A phenylalanine in a loop, beside a helical surface rich in acidic side chains, marked the binding site on this target, a MafI family immunity protein from Chloroflexota. The binder was a nanobody, numbered here sequentially rather than by an antibody scheme.

Target sequence: MILTRQTVSDKLLEYLNQHITLADLVDWAENTFVDGVLEPDEDVDLLNDILGYLAAADTAQFPLTWDVCADFLDKLGVKVQVVAVRQAS

Starting nanobody: QVQLVETGGGLVQPGGSLRLSCTASGFTFSTNFMNWVRQAPGKGLEWLSGINDDGSYQYYADSVKGRFTISRDNAKNTLYLQMNSLQPDDTAVYFCAKLNPFWIRHLDRGPAGIWGQGTQVTVSS

Predicted complex (target, then binder):
Amino acid sequence: MILTRQTVSDKLLEYLNQHITLADLVDWAENTFVDGVLEPDEDVDLLNDILGYLAAADTAQFPLTWDVCADFLDKLGVKVQVVAVRQAS
Amino acid sequence: QVQLVETGGGLVQPGGSLRLSCTASGFTFSTNFMNWVRQAPGKGLEWLSGINDDGSYQYYADSVKGRFTISRDNAKNTLYLQMNSLQPDDTAVYFCAKLNPFWIRHLDRGPAGIWGQGTQVTVSS
Repeated sequence: MILTRQTVSDKLLEYLNQHITLADLVDWAENTFVDGVLEPDEDVDLLNDILGYLAAADTAQFPLTWDVCADFLDKLGVKVQVVAVRQAS
Repeated sequence: QVQLVETGGGLVQPGGSLRLSCTASGFTFSTNFMNWVRQAPGKGLEWLSGINDDGSYQYYADSVKGRFTISRDNAKNTLYLQMNSLQPDDTAVYFCAKLNPFWIRHLDRGPAGIWGQGTQVTVSS
């Protein structure tokens, strides 16, 4: 798999949009950290630090909170904003 | 020429305090997750604490939570560990390490990342 900033941000957004579970995200991050190949010009330290954290995010020591997710997305070039829509009825 | 150098170790009485420093060079300190790890005589490596790039998040092992405080000064390329309420079983070599959280769960597989030489802390009556 070729890794870019977008590869990582897209997967984190899949988790935040509830398309995958935390367990799915952690498993993906662990496999990607071990087996991924970075595209030339990518920031190795940034992607490895984020992937390494995500691969440990199923532990009490490294919780994946909203603040951590927003920080990671910002560093990957993604600004996030929470929009709540009141349900009808 | 990547280098991490720990200072501040020494002999302290039980209940005492000690502050360790770690100076980084040869890599961009301010953008990296940083850690303290220790090794007691005849034992394996024990991760103690970690801190994110700008210091906004700190992480602690249960064994040291409430007694140890990690901090960083990115302008000085320096990582700190304030150790309070030290006990004899805190006696160990203390290492500064550039190490992401994945490898913290796998320290027994051999170290990845960048490590200092360590500083000896001895807690004895």

All structures and affinity changes were computed, not measured.

The first mutant, D53Y+K98R, altered two salt-bridging residues: D53 in CDR2 paired with target K75 while lying near target D71, and K98 in CDR3 paired with target D45. It was expected to reduce affinity. No reliable binding geometry emerged, so disturbed charge pairing was only a possible cause.

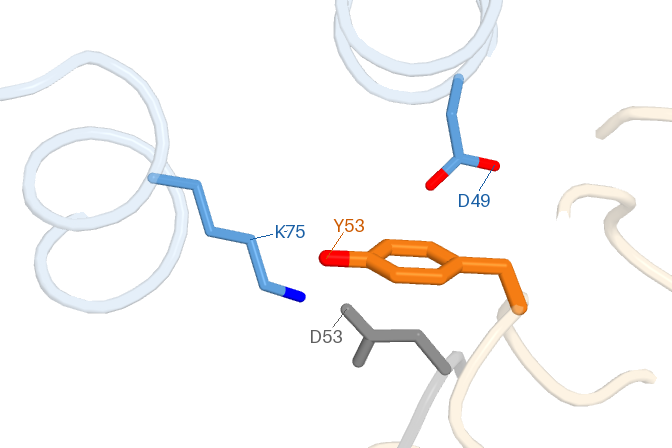
D53Y near target D49 and K75, with the old side chain gray, the new one orange and target residues blue. Each close-up shows one of several predicted models, with close polar atoms joined by dashes; only those that persist from model to model count as bonds in the text.

N100F+R105F changed CDR3, where N100 touched target F33 and hydrogen-bonded to the N48 backbone. R105 bonded to the target's A55 backbone, lay against A56 and T59, and paired with D58. Predicted affinity fell. The complex was uncertain, but phenylalanine side chains could supply none of those polar bonds.

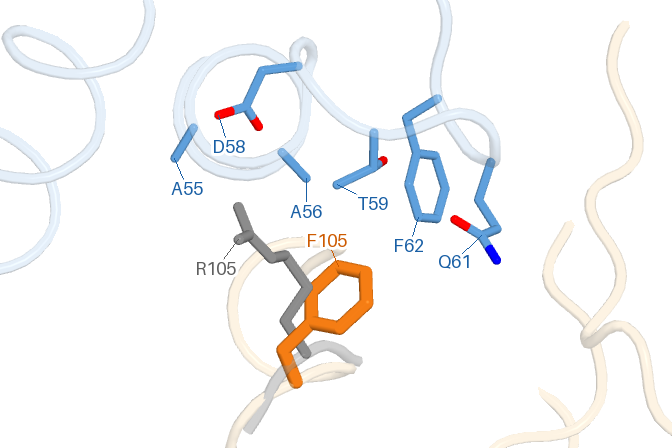
R105F beside target A55, A56, D58 and T59.

Y59K+P101L replaced two residues resting on target Y53 and F62. Binder Y59 also hydrogen-bonded to that tyrosine, and P101 touched target G52. A large loss of affinity was expected. The mutant could not be placed with confidence, though a charge plausibly suited this aromatic patch poorly.

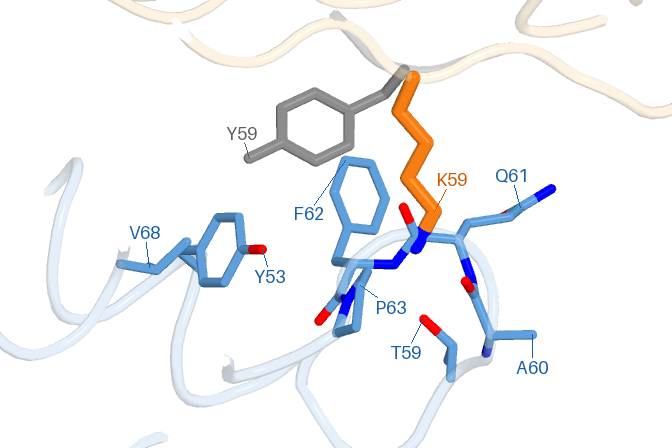
Y59K laid onto the earlier design's pose, near target Y53 and F62.

Y57S+Y59L exchanged two CDR2 tyrosines, the first lying on target D67 and V68, the second on target Y53 and F62. This was expected to reduce affinity sharply. New contacts were unclear, but the smaller side chains probably covered less of the target.

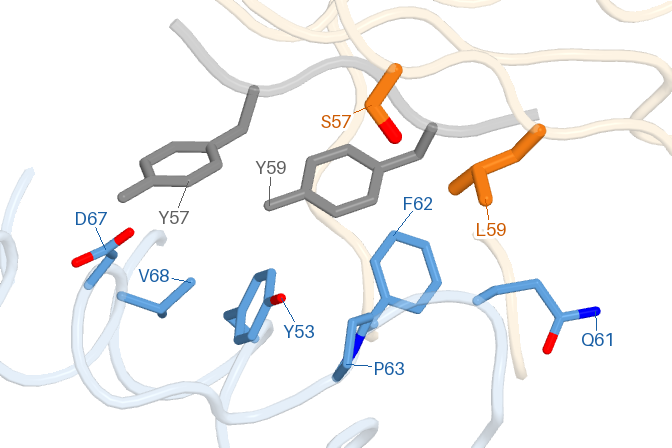
Y57S+Y59L with target Y53, F62, D67 and V68.

F33G removed a ring from CDR1, at a residue that made a backbone hydrogen bond with target D49. Alone, it greatly reduced predicted affinity and left the binding mode unresolved. Glycine keeps its backbone, so that bond did not explain the result; the ring may have supported the loop's shape.

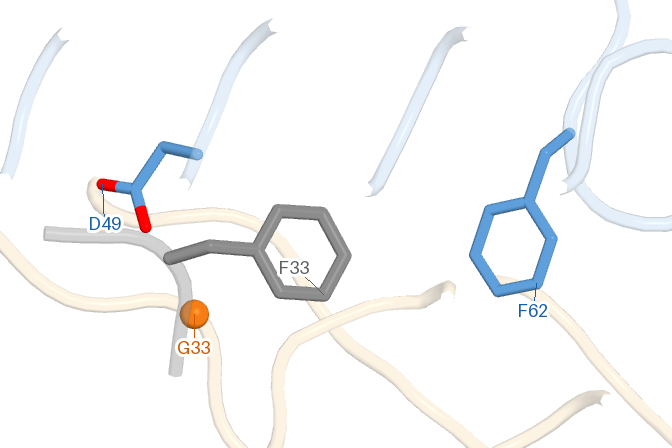
Binder F33G near target D49 and F62.

D53Y+N100V revisited the aspartate paired with target K75 and the asparagine touching target F33 and N48. Expected affinity was essentially unchanged. The new tyrosine hydrogen-bonded to target K75, V100 met target F33 and G52, and binder F102 reached target A55, while binder K98 lost its salt bridge. Gains and losses may have cancelled.

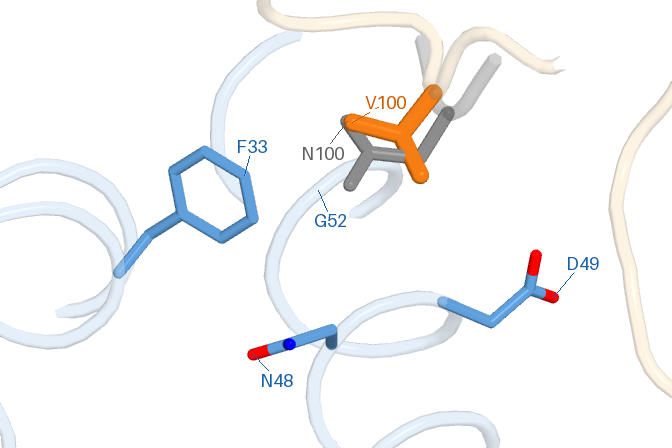
N100V among target F33, N48, D49 and G52.

With Y59R+P101N, the two residues lying against target Y53 and F62 changed again. The pair was expected to reduce affinity. No dependable structure showed why, although more polar side chains seemed a poor match for those rings.

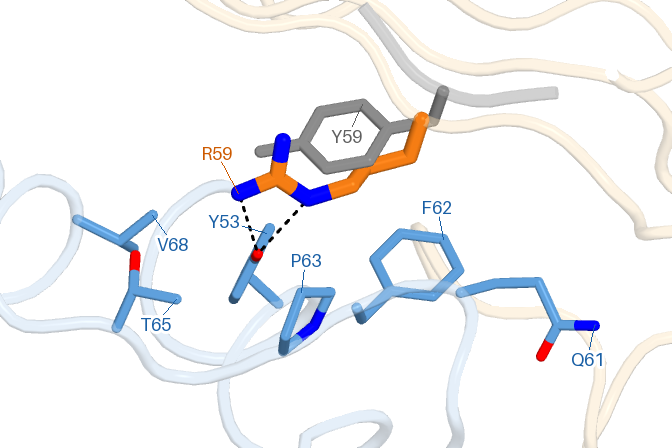
Y59R beside target Y53, Q61 and F62.

W103Y+A112G altered a CDR3 tryptophan that leaned on target F33 and an alanine with no consistent target partner. Predicted affinity held level. Y103 still met target F33, suggesting that tryptophan was not required, and the bridge from binder K98 to target D45 again disappeared.

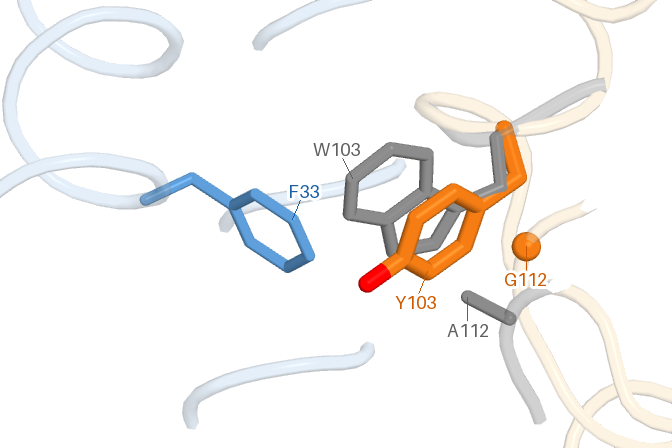
W103Y+A112G with target F33.

K98Y+P101L replaced that bridging lysine and the proline seated on target G52, Y53 and F62. No appreciable change in affinity was expected. Y98 only grazed target D45 and L101 kept the proline's partners, but backbone hydrogen bonds to target D49 and G52 were lost. Leucine's tolerance here pointed to Y59K as the likelier problem in Y59K+P101L.

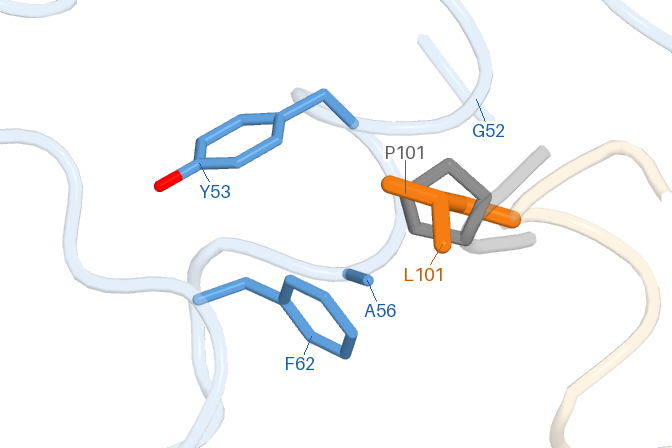
P101L against target G52, Y53, A56 and F62.

F33Y+F102W enlarged two binder rings. F33 made the backbone bond with target D49, while F102 lay against target E30, F33 and G52, bonding backbone to backbone with the glycine. Modelled affinity declined. Crowding was conceivable, but with the geometry in doubt neither substitution could be blamed.

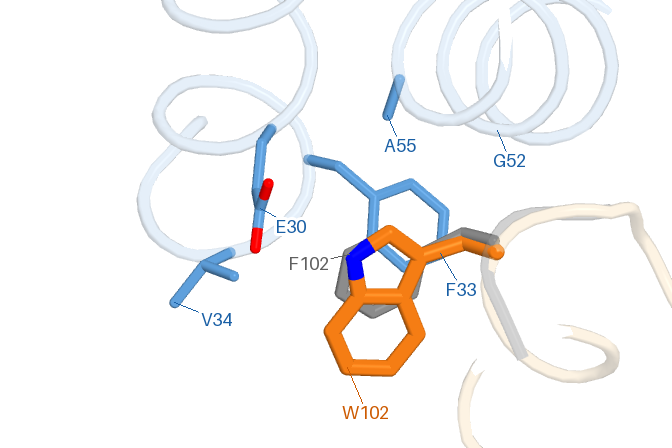
F102W near target E30, F33, G52 and A55.

P101D+I104F changed the proline on target G52, Y53 and F62, along with an isoleucine that also touched F62. The expected reduction in affinity was large. No trustworthy arrangement was found; burying a carboxylate against aromatic rings on an acidic target was a plausible cost, as was the added bulk.

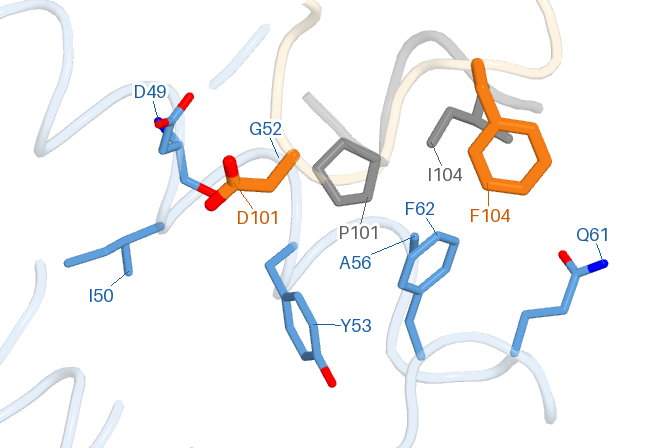
P101D+I104F laid onto the earlier design's pose, near target G52, Y53 and F62.

T31K+N100T, still made from the starting design, changed a CDR1 threonine that scarcely reached target D49 and the asparagine contacting target F33 and N48. It was expected to enhance affinity greatly and became the best design so far. K31 formed a salt bridge with target D43 and lay along D45, T100 settled on target G52, and binder K98 lost its bridge. A positive charge probably suited this acidic edge, though the mutant did not separate the two substitutions.

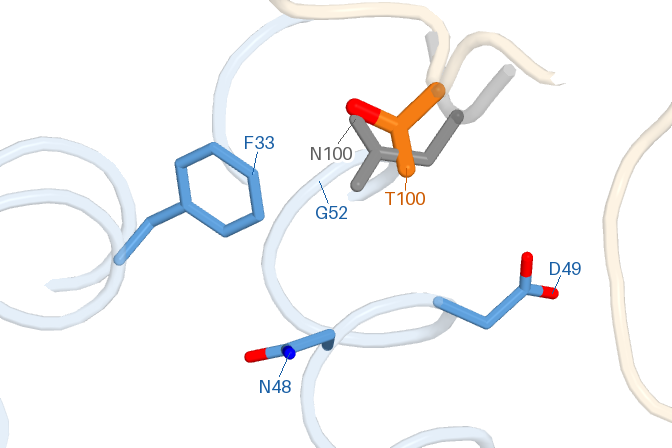
N100T among target F33, N48, D49 and G52.

On that background, Y57F removed the hydroxyl from a tyrosine that now touched target D67, V68 and D71 and hydrogen-bonded to D67. Predicted affinity rose, and the substitution was carried forward. The ring kept the same neighbours without the hydrogen bonds, which perhaps had not repaid the cost of stripping water from the hydroxyl.

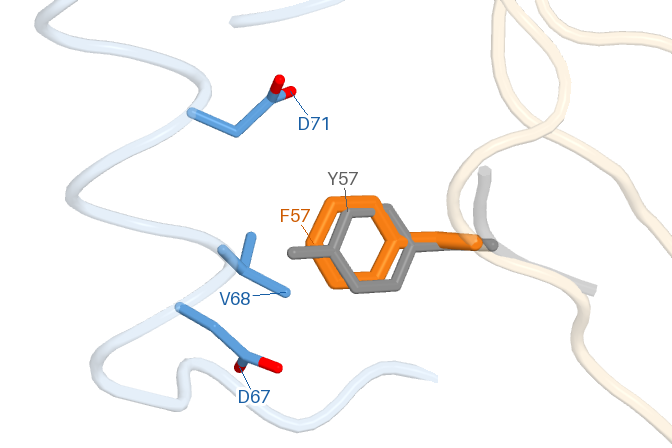
Y57F against target D67, V68 and D71.

F57H then put an imidazole in place of the ring spanning target D67, V68 and D71. This was expected to reduce affinity. Histidine retained V68 and D71 but lost D67, consistent with a preference for a larger, less polar ring.

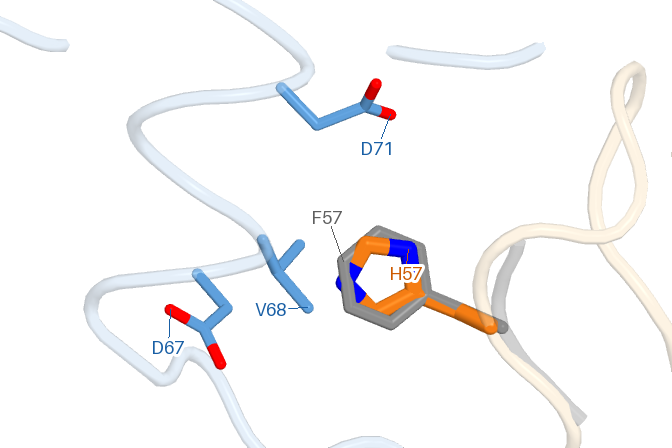
F57H against target D67, V68 and D71.

K31T+F57Y restored two starting residues to the best design so far, replacing the lysine paired with target D43 and the phenylalanine on target D67, V68 and D71. Computed affinity dropped steeply. T31 hydrogen-bonded to target D45, Y57 bonded to the target's D67 backbone, and binder D54 lost a bridge to target K75. Since the hydroxyl alone had made a more moderate difference, losing K31 probably mattered too.

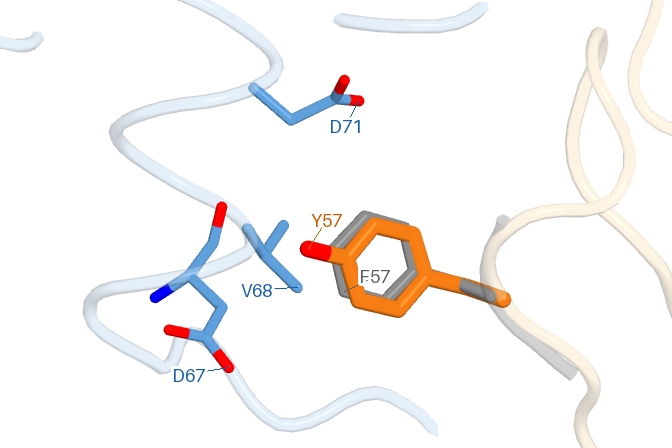
F57Y against target D67, V68 and D71.

W103E+R105K changed the tryptophan on target F33 and the arginine engaging target A55, A56 and D58. The pair was expected to enhance affinity and was kept. E103 hardly reached target F33, which binder T100 now contacted, while K105 preserved the arginine's interactions and added target T59. Lysine may have fitted more neatly, but neither substitution was tested alone.

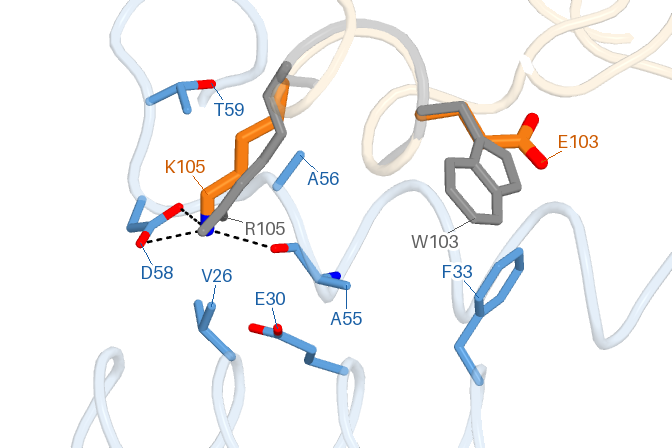
W103E+R105K with target F33, A55, A56, D58 and T59.

The best design overall carried T31K+Y57F+N100T+W103E+R105K, with a confidently modelled interface and predicted affinity far above that of the start.

Final nanobody: QVQLVETGGGLVQPGGSLRLSCTASGFTFSKNFMNWVRQAPGKGLEWLSGINDDGSFQYYADSVKGRFTISRDNAKNTLYLQMNSLQPDDTAVYFCAKLTPFEIKHLDRGPAGIWGQGTQVTVSS

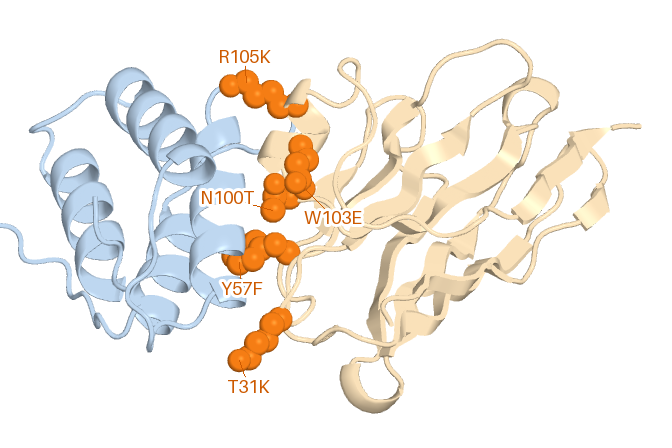
The whole final complex, with the target pale blue, the binder pale orange and side chains that differ from the start as orange spheres.

The predictions favored a largely hydrophobic centre, with binder F33, W47, Y59, P101 and I104 gathered around target F62, and binder T100 and F102 covering target F33 and G52. Position 57 did best with phenylalanine, ahead of tyrosine or histidine. Around this centre they favored complementary charges: lysines at 31 and 105 facing target D43 and D58, and aspartates at 53 and 54 facing target K75. The binder's K98 salt bridge and a large ring at 103 appeared dispensable.

The clearest substitution to avoid was glycine at binder position 33. Replacing Y59, putting a polar or acidic residue at 101, enlarging the rings at 33 and 102, and removing the charge at 105 also accompanied lower predicted affinity, though each was seen only alongside another substitution.